Mutating a nanobody against N-acetylglucosaminylphosphatidylinositol deacetylase

The target, a eukaryotic N-acetylglucosaminylphosphatidylinositol deacetylase: MNNFMVESIALLVVGVGYGVIHYYLNAKKNNVTNLFKEENICIVVAHPDDEVMFFLPTLKLLFNNKDKTEIFILSLSNGNYYGIGKIREKEFIKVWSYLGGHPDNYKIMDDPNLQDGWDSWNEQYISKVISKFCSKRNIKKVLTFDDYGVSGHPNHISVYKGAQILAKSKTIQLFSLCSTNLIQKYLGILSLPFIFHKRYHHIYVKTVCVCVCTCLSLYVP

The starting nanobody, numbered sequentially along its chain: QVQLVESGGGLVQPGGSLRLSCAASGFSVSIYPMGWFRQDPGKEREFVAALNGVVDIIAYADSVKGRFTISRDNAKNTLYLQMNNPKPEDTAVYYCARLRQFNYDPTENQVDYWGQGTQVTVSS

Co-folded model of the target and the binder:
Amino acid sequence: MNNFMVESIALLVVGVGYGVIHYYLNAKKNNVTNLFKEENICIVVAHPDDEVMFFLPTLKLLFNNKDKTEIFILSLSNGNYYGIGKIREKEFIKVWSYLGGHPDNYKIMDDPNLQDGWDSWNEQYISKVISKFCSKRNIKKVLTFDDYGVSGHPNHISVYKGAQILAKSKTIQLFSLCSTNLIQKYLGILSLPFIFHKRYHHIYVKTVCVCVCTCLSLYVP
Amino acid sequence: QVQLVESGGGLVQPGGSLRLSCAASGFSVSIYPMGWFRQDPGKEREFVAALNGVVDIIAYADSVKGRFTISRDNAKNTLYLQMNNPKPEDTAVYYCARLRQFNYDPTENQVDYWGQGTQVTVSS
Repeated sequence: MNNFMVESIALLVVGVGYGVIHYYLNAKKNNVTNLFKEENICIVVAHPDDEVMFFLPTLKLLFNNKDKTEIFILSLSNGNYYGIGKIREKEFIKVWSYLGGHPDNYKIMDDPNLQDGWDSWNEQYISKVISKFCSKRNIKKVLTFDDYGVSGHPNHISVYKGAQILAKSKTIQLFSLCSTNLIQKYLGILSLPFIFHKRYHHIYVKTVCVCVCTCLSLYVP
Repeated sequence: QVQLVESGGGLVQPGGSLRLSCAASGFSVSIYPMGWFRQDPGKEREFVAALNGVVDIIAYADSVKGRFTISRDNAKNTLYLQMNNPKPEDTAVYYCARLRQFNYDPTENQVDYWGQGTQVTVSS
């Protein structure tokens, strides 16, 4: 097999792989607009600035929705680990307003049971906090971190586990960010169809400033 | 109780100017996103201009950009629309609105509260 034939086959494989990914991402992008259309959603985060660090592409997509959907955000702490919780609250309010968030639709907690740090939070307590916030506002869809907490942070993982309790009881429909698992790392591009056939629904969102895709998973009990 | 009361409408000649006012009560204009919409008879209300509450971000419809200016006076709790160089096409009922969420191109579905409206007529 000559060098031109090997190179041509390699280019074809790369081209097909790129086409499959592009088609798959476009199909999933369209599903995001339908999933949250006409329904309220709450993003649950652990600390101020989590919304920018992890959820910005998703938030921009949600805020471009021109129907009666309302977007809520609940920060379970004010991020006071270094004693600057009040400063982080003010910055959060500015970011929320910049994104187009309504002044009545955010809450930043300062709860002794949910203090910013490296300890896990009580999952049952988080479940009650989220349930109370959502029931008062007729919210049935919740978006938060994945089971790894995206970054592995114990507070993030605790938020996911607390939300999972509500999803298991069918009180809410839980959506989570996706992180790469071991199979995705070893299979690369080819793993996308396989991930799609699992019990998760992956939603990929492209950022305006960086061509980085994130995905959302629907938790299936 | 949220109330929005428009004033300052009337007859204006092309190339002139007119300033609409919207006195707000029951909330602070420095916090809540607000805007102006307008309506021709038999048509849906269309976006004119919007102002974010906490952050000073402003959006204009393309048809009025460069001619109209949205502003507010936090001390008077009042929203304004300065209409410079109006055209006959700008003839409409103008509504003050409080928005659920700030958007660069909001629709009437994103409005919490409407004012009563004020007629602006641009003579030809």

All structures and binding effects described here came from computer prediction, not from laboratory measurement.

The first round changed Y to G at position 32, in CDR1 of the starting template. The tyrosine lay against target residues H102, P103 and D104 and hydrogen-bonded to D104. The predicted effect was strongly negative, and the variant had no reliable placement on the target. Glycine has no side chain, so it probably cost both the ring's packing and the hydrogen bond.

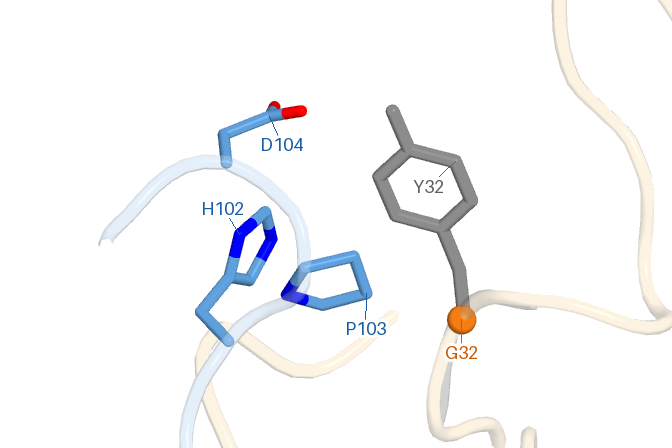
Y to G at position 32, overlaid on the template's pose near target H102, P103 and D104, with the old side chain gray, the new residue orange and the target blue. The close-ups each come from a single predicted structure, whose polar contacts are dashed; the description keeps to bonds found in a majority of the models.

Round two replaced N with I at position 109, in CDR3, where the asparagine only grazed the target's K66, D67 and K68. This was predicted to be severely damaging, and the binding orientation became uncertain. A branched hydrocarbon may be a poor neighbor for that charged loop.

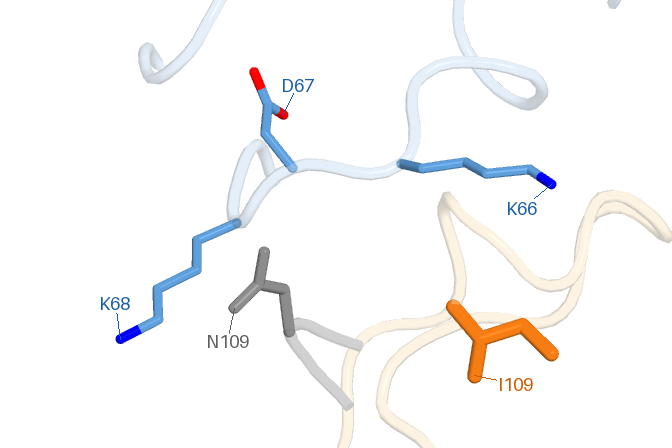
N to I at position 109, overlaid on the template's pose beside target K66, D67 and K68.

Round three tried N to Y at position 109, the same lightly contacting site. The modelled interface deteriorated, though less than with isoleucine, and again no dependable pose emerged. Together, these rounds suggested that a small polar residue fits here better than a bulkier, more hydrophobic one.

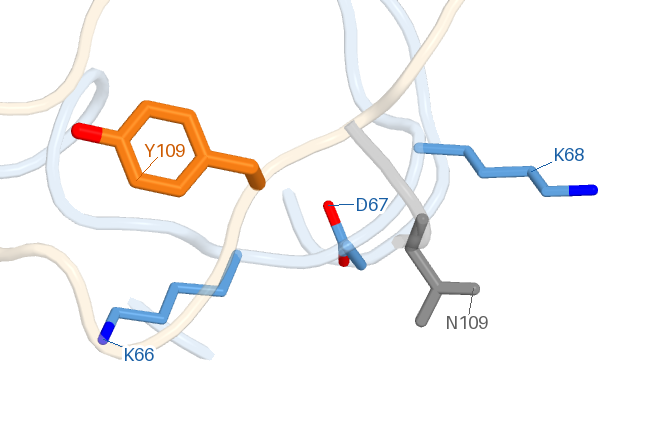
N to Y at position 109, overlaid on the template's pose beside target K66, D67 and K68.

Round four mutated D to I at position 105, in CDR3. The aspartate formed a salt bridge with target K66 and hydrogen-bonded to it through its own backbone. The mutation was predicted to diminish binding and left the pose unsettled. Isoleucine cannot pair with a lysine's charge, which may explain the loss.

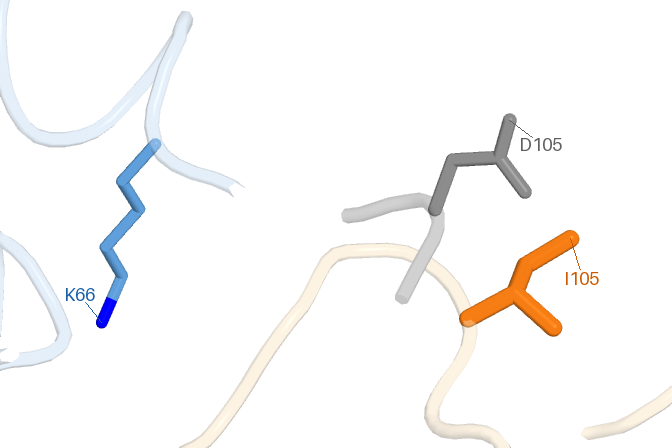
D to I at position 105, with target K66.

In round five, D became E at position 112, a CDR3 residue hydrogen-bonded to target H102. The change was predicted to be advantageous, and the variant became the template. Glutamate kept the bond and also packed against the histidine, probably thanks to its extra methylene. Elsewhere, the nanobody's Q101 gained a hydrogen bond to the backbone of target F63 and its N109 settled against target D67, while its R100 stopped packing on target E70.

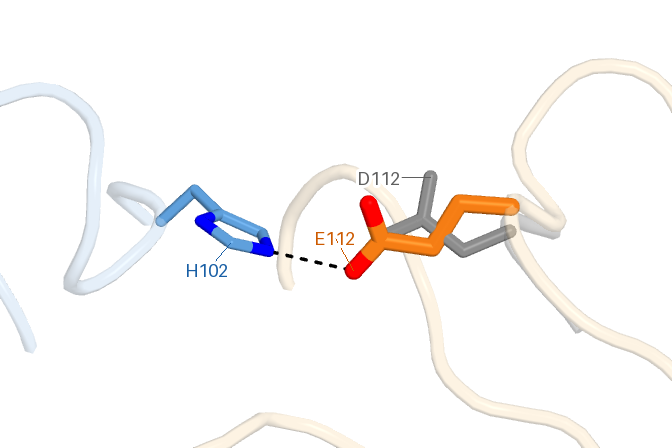
D to E at position 112, with target H102.

Round six combined V to T at position 54, in CDR2, with F to Y at position 102, in CDR3. The valine rested on the target's helical I93 and S97, while the phenylalanine packed on target G100 and shared a backbone hydrogen bond with it. The pair was predicted to destabilize the complex. Threonine touched only S97 and tyrosine kept only the backbone bond, although the nanobody's R100 regained its packing. Added hydroxyls may have disturbed nonpolar contacts, but neither mutation could be blamed individually.

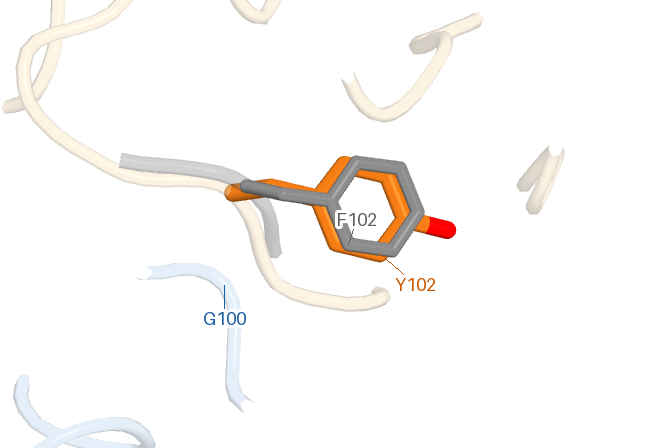
F to Y at position 102, with target G100.

Round seven paired F to Y at position 102, facing target G100, with Q to N at position 110. That CDR3 glutamine packed on target K66 and hydrogen-bonded to the backbone of target N65. The predicted effect was markedly negative, with no trustworthy pose. The shorter asparagine may have been unable to reach the loop, though the tyrosine could also have contributed.

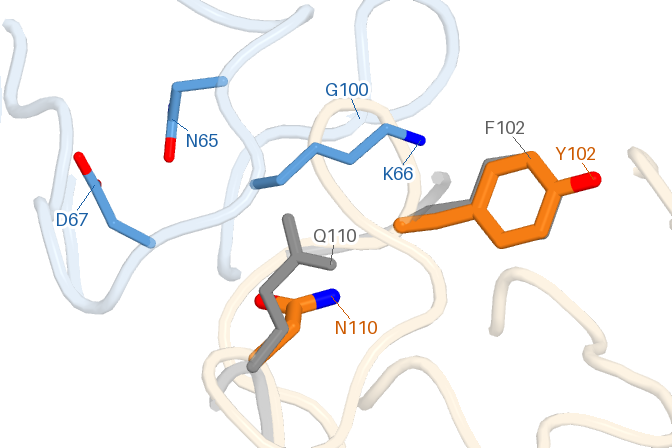
F to Y at position 102 and Q to N at position 110, overlaid on the template's pose near target N65, K66, D67 and G100.

Round eight substituted N with T at position 52, in CDR2. The asparagine hydrogen-bonded to both the side chain and backbone of target S97. The modelled interface improved, and this variant took over as the template. Threonine itself hardly reached S97, but the neighboring G53 now bonded to that serine through its backbone, and the nanobody's R100 packed on target K68 and E70. The nanobody lost P33's contact with target P103 and Q101's bond to target F63. The compact threonine may have let CDR2 sit more favorably against the helix.

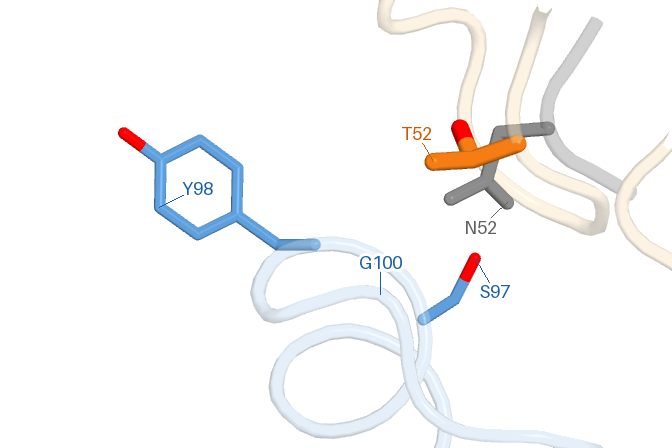
N to T at position 52, with target S97, Y98 and G100.

Round nine changed Q to R at position 101, in CDR3, where glutamine lay on target F63 and hydrogen-bonded to the backbone of target T69. This was predicted to boost binding and was carried forward. Arginine packed on the target's F63 and I71, bonded to the backbone at F63, N65, D67 and T69, and formed a salt bridge with D67. Its long stem and hydrogen-donating tip seemed well matched to a hydrophobic patch rimmed by backbone carbonyls.

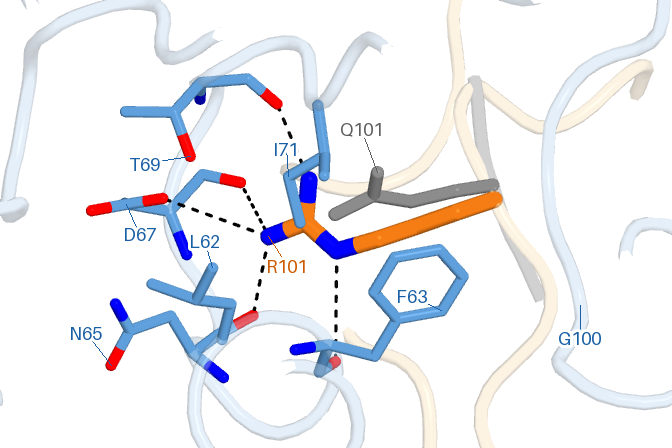
Q to R at position 101, with target L62, F63, N65, D67, T69, I71 and G100.

Round ten reverted E to D at position 112. The glutamate packed on and hydrogen-bonded to target H102, but also sat near the like-charged target E70. The reversal was predicted to be highly damaging. Aspartate kept the hydrogen bond and avoided E70, and the nanobody's P33 regained target P103, yet the packing on H102 vanished. Reach apparently mattered more than the nearby repulsion.

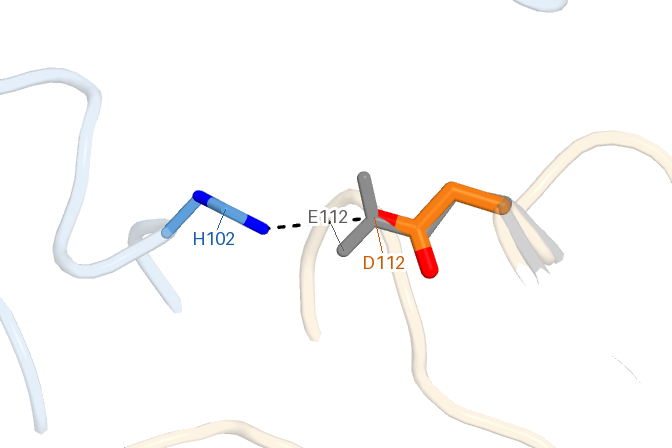
E to D at position 112, with target H102.

Round eleven introduced R to P at position 98, at the base of CDR3, where arginine just brushed target H102 and D104. It was predicted to destabilize the complex greatly, and no convincing pose was found. Such faint contacts did not explain the loss. Proline may instead have distorted the backbone supporting the loop.

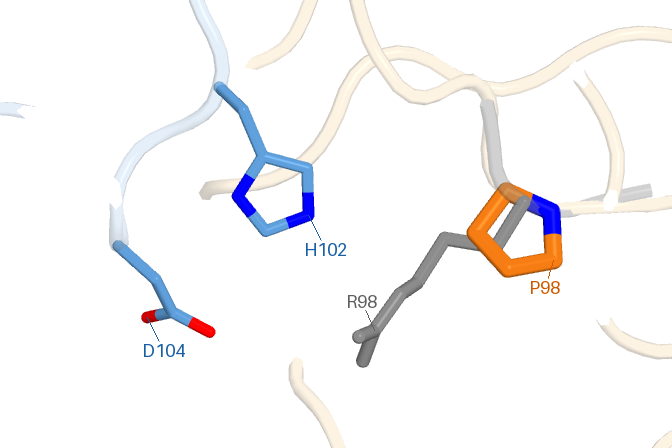
R to P at position 98, overlaid on the template's pose near target H102 and D104.

Round twelve joined I to T at position 58, a CDR2 site without consistent target contact, to E to D at position 112, which faced target H102. Predicted binding diminished sharply. Threonine made no lasting contact either, and aspartate again bonded to H102 without packing on it. Since the aspartate alone had caused a large drop, little could be concluded about position 58.

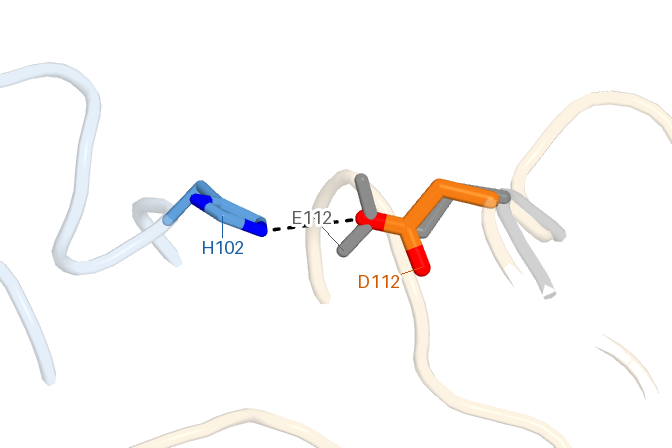
E to D at position 112, with target H102.

Round thirteen made D to E at position 105 together with E to D at position 112. In this template, D105 held target K66 through a backbone hydrogen bond, and E112 still lay against target H102. The modelled interface deteriorated badly. E105 preserved the backbone bond, but the packing on H102 was lost, as was the nanobody's R100 contact with target K68. The shortened residue 112 was probably enough to account for the result.

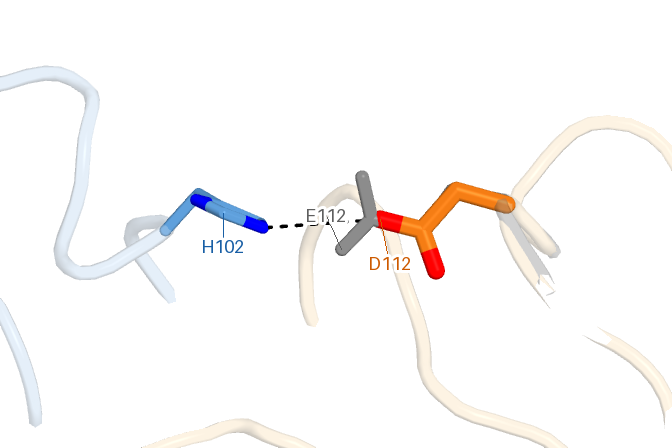
E to D at position 112, with target H102.

Round fourteen combined I to R at position 57, in CDR2, with F to L at position 102. The isoleucine rested on target Y98, and the phenylalanine both packed on and backbone-bonded to target G100. The predicted effect was positive, giving a new template. Arginine stayed against Y98 and added hydrogen bonds to the backbone of target Y98 and L99, plausibly capping the helix end. Leucine kept just the backbone bond. The nanobody's T52 now packed on target S97, and its N103 engaged target F63 and N65. However, its I31 left target P103, and its R101 lost the F63 hydrogen bond and D67 salt bridge. Neither mutation was tested alone, so the credit could not be divided.

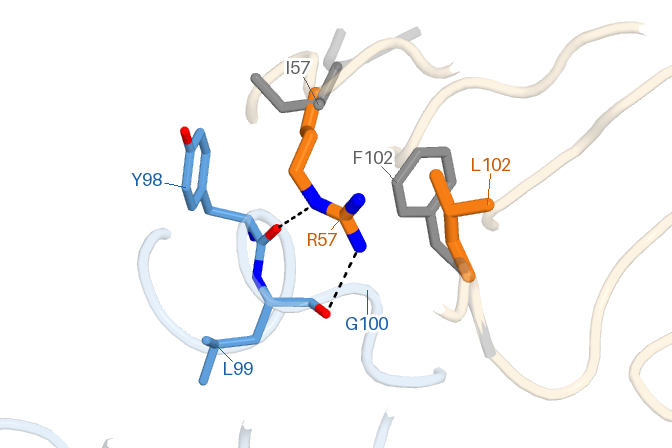
I to R at position 57 and F to L at position 102, with target Y98, L99 and G100.

That variant was the best overall, with a confidently modelled interface and far better predicted binding than the start. It carried T52, R57, R101, L102 and E112.

Its sequence: QVQLVESGGGLVQPGGSLRLSCAASGFSVSIYPMGWFRQDPGKEREFVAALTGVVDRIAYADSVKGRFTISRDNAKNTLYLQMNNPKPEDTAVYYCARLRRLNYDPTENQVEYWGQGTQVTVSS

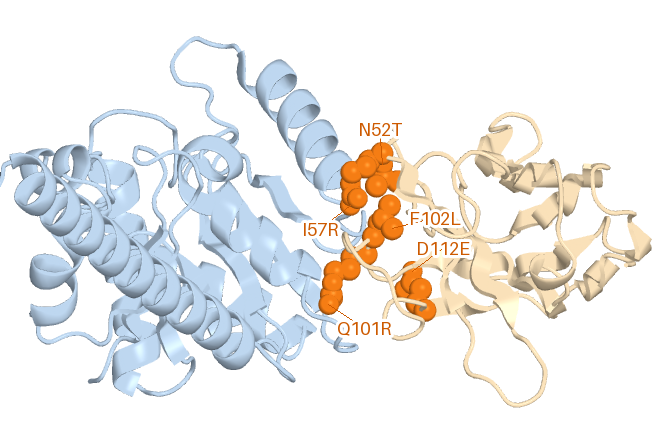
The final complex, with the target pale blue, the nanobody pale orange and the mutated side chains as orange spheres.

For this target, the predictions favored tyrosine at nanobody position 32 and the longer glutamate at 112, both against the target's H102 region. They favored arginine at 101, reaching target F63 and the adjoining loop backbone, and polar D105, N109 and Q110 around target K66 to K68, with the nanobody's R100 pairing with target E70. Along the target's helix at S97 and Y98, the preferred CDR2 had a compact T52, a nonpolar V54 and a long R57, the last supported only alongside L102. The predictions argued against glycine at 32, aspartate at 112, proline at 98 and hydrophobic replacements at 105 or 109. Tyrosine at 102 also fared poorly, though it was only tried in combinations.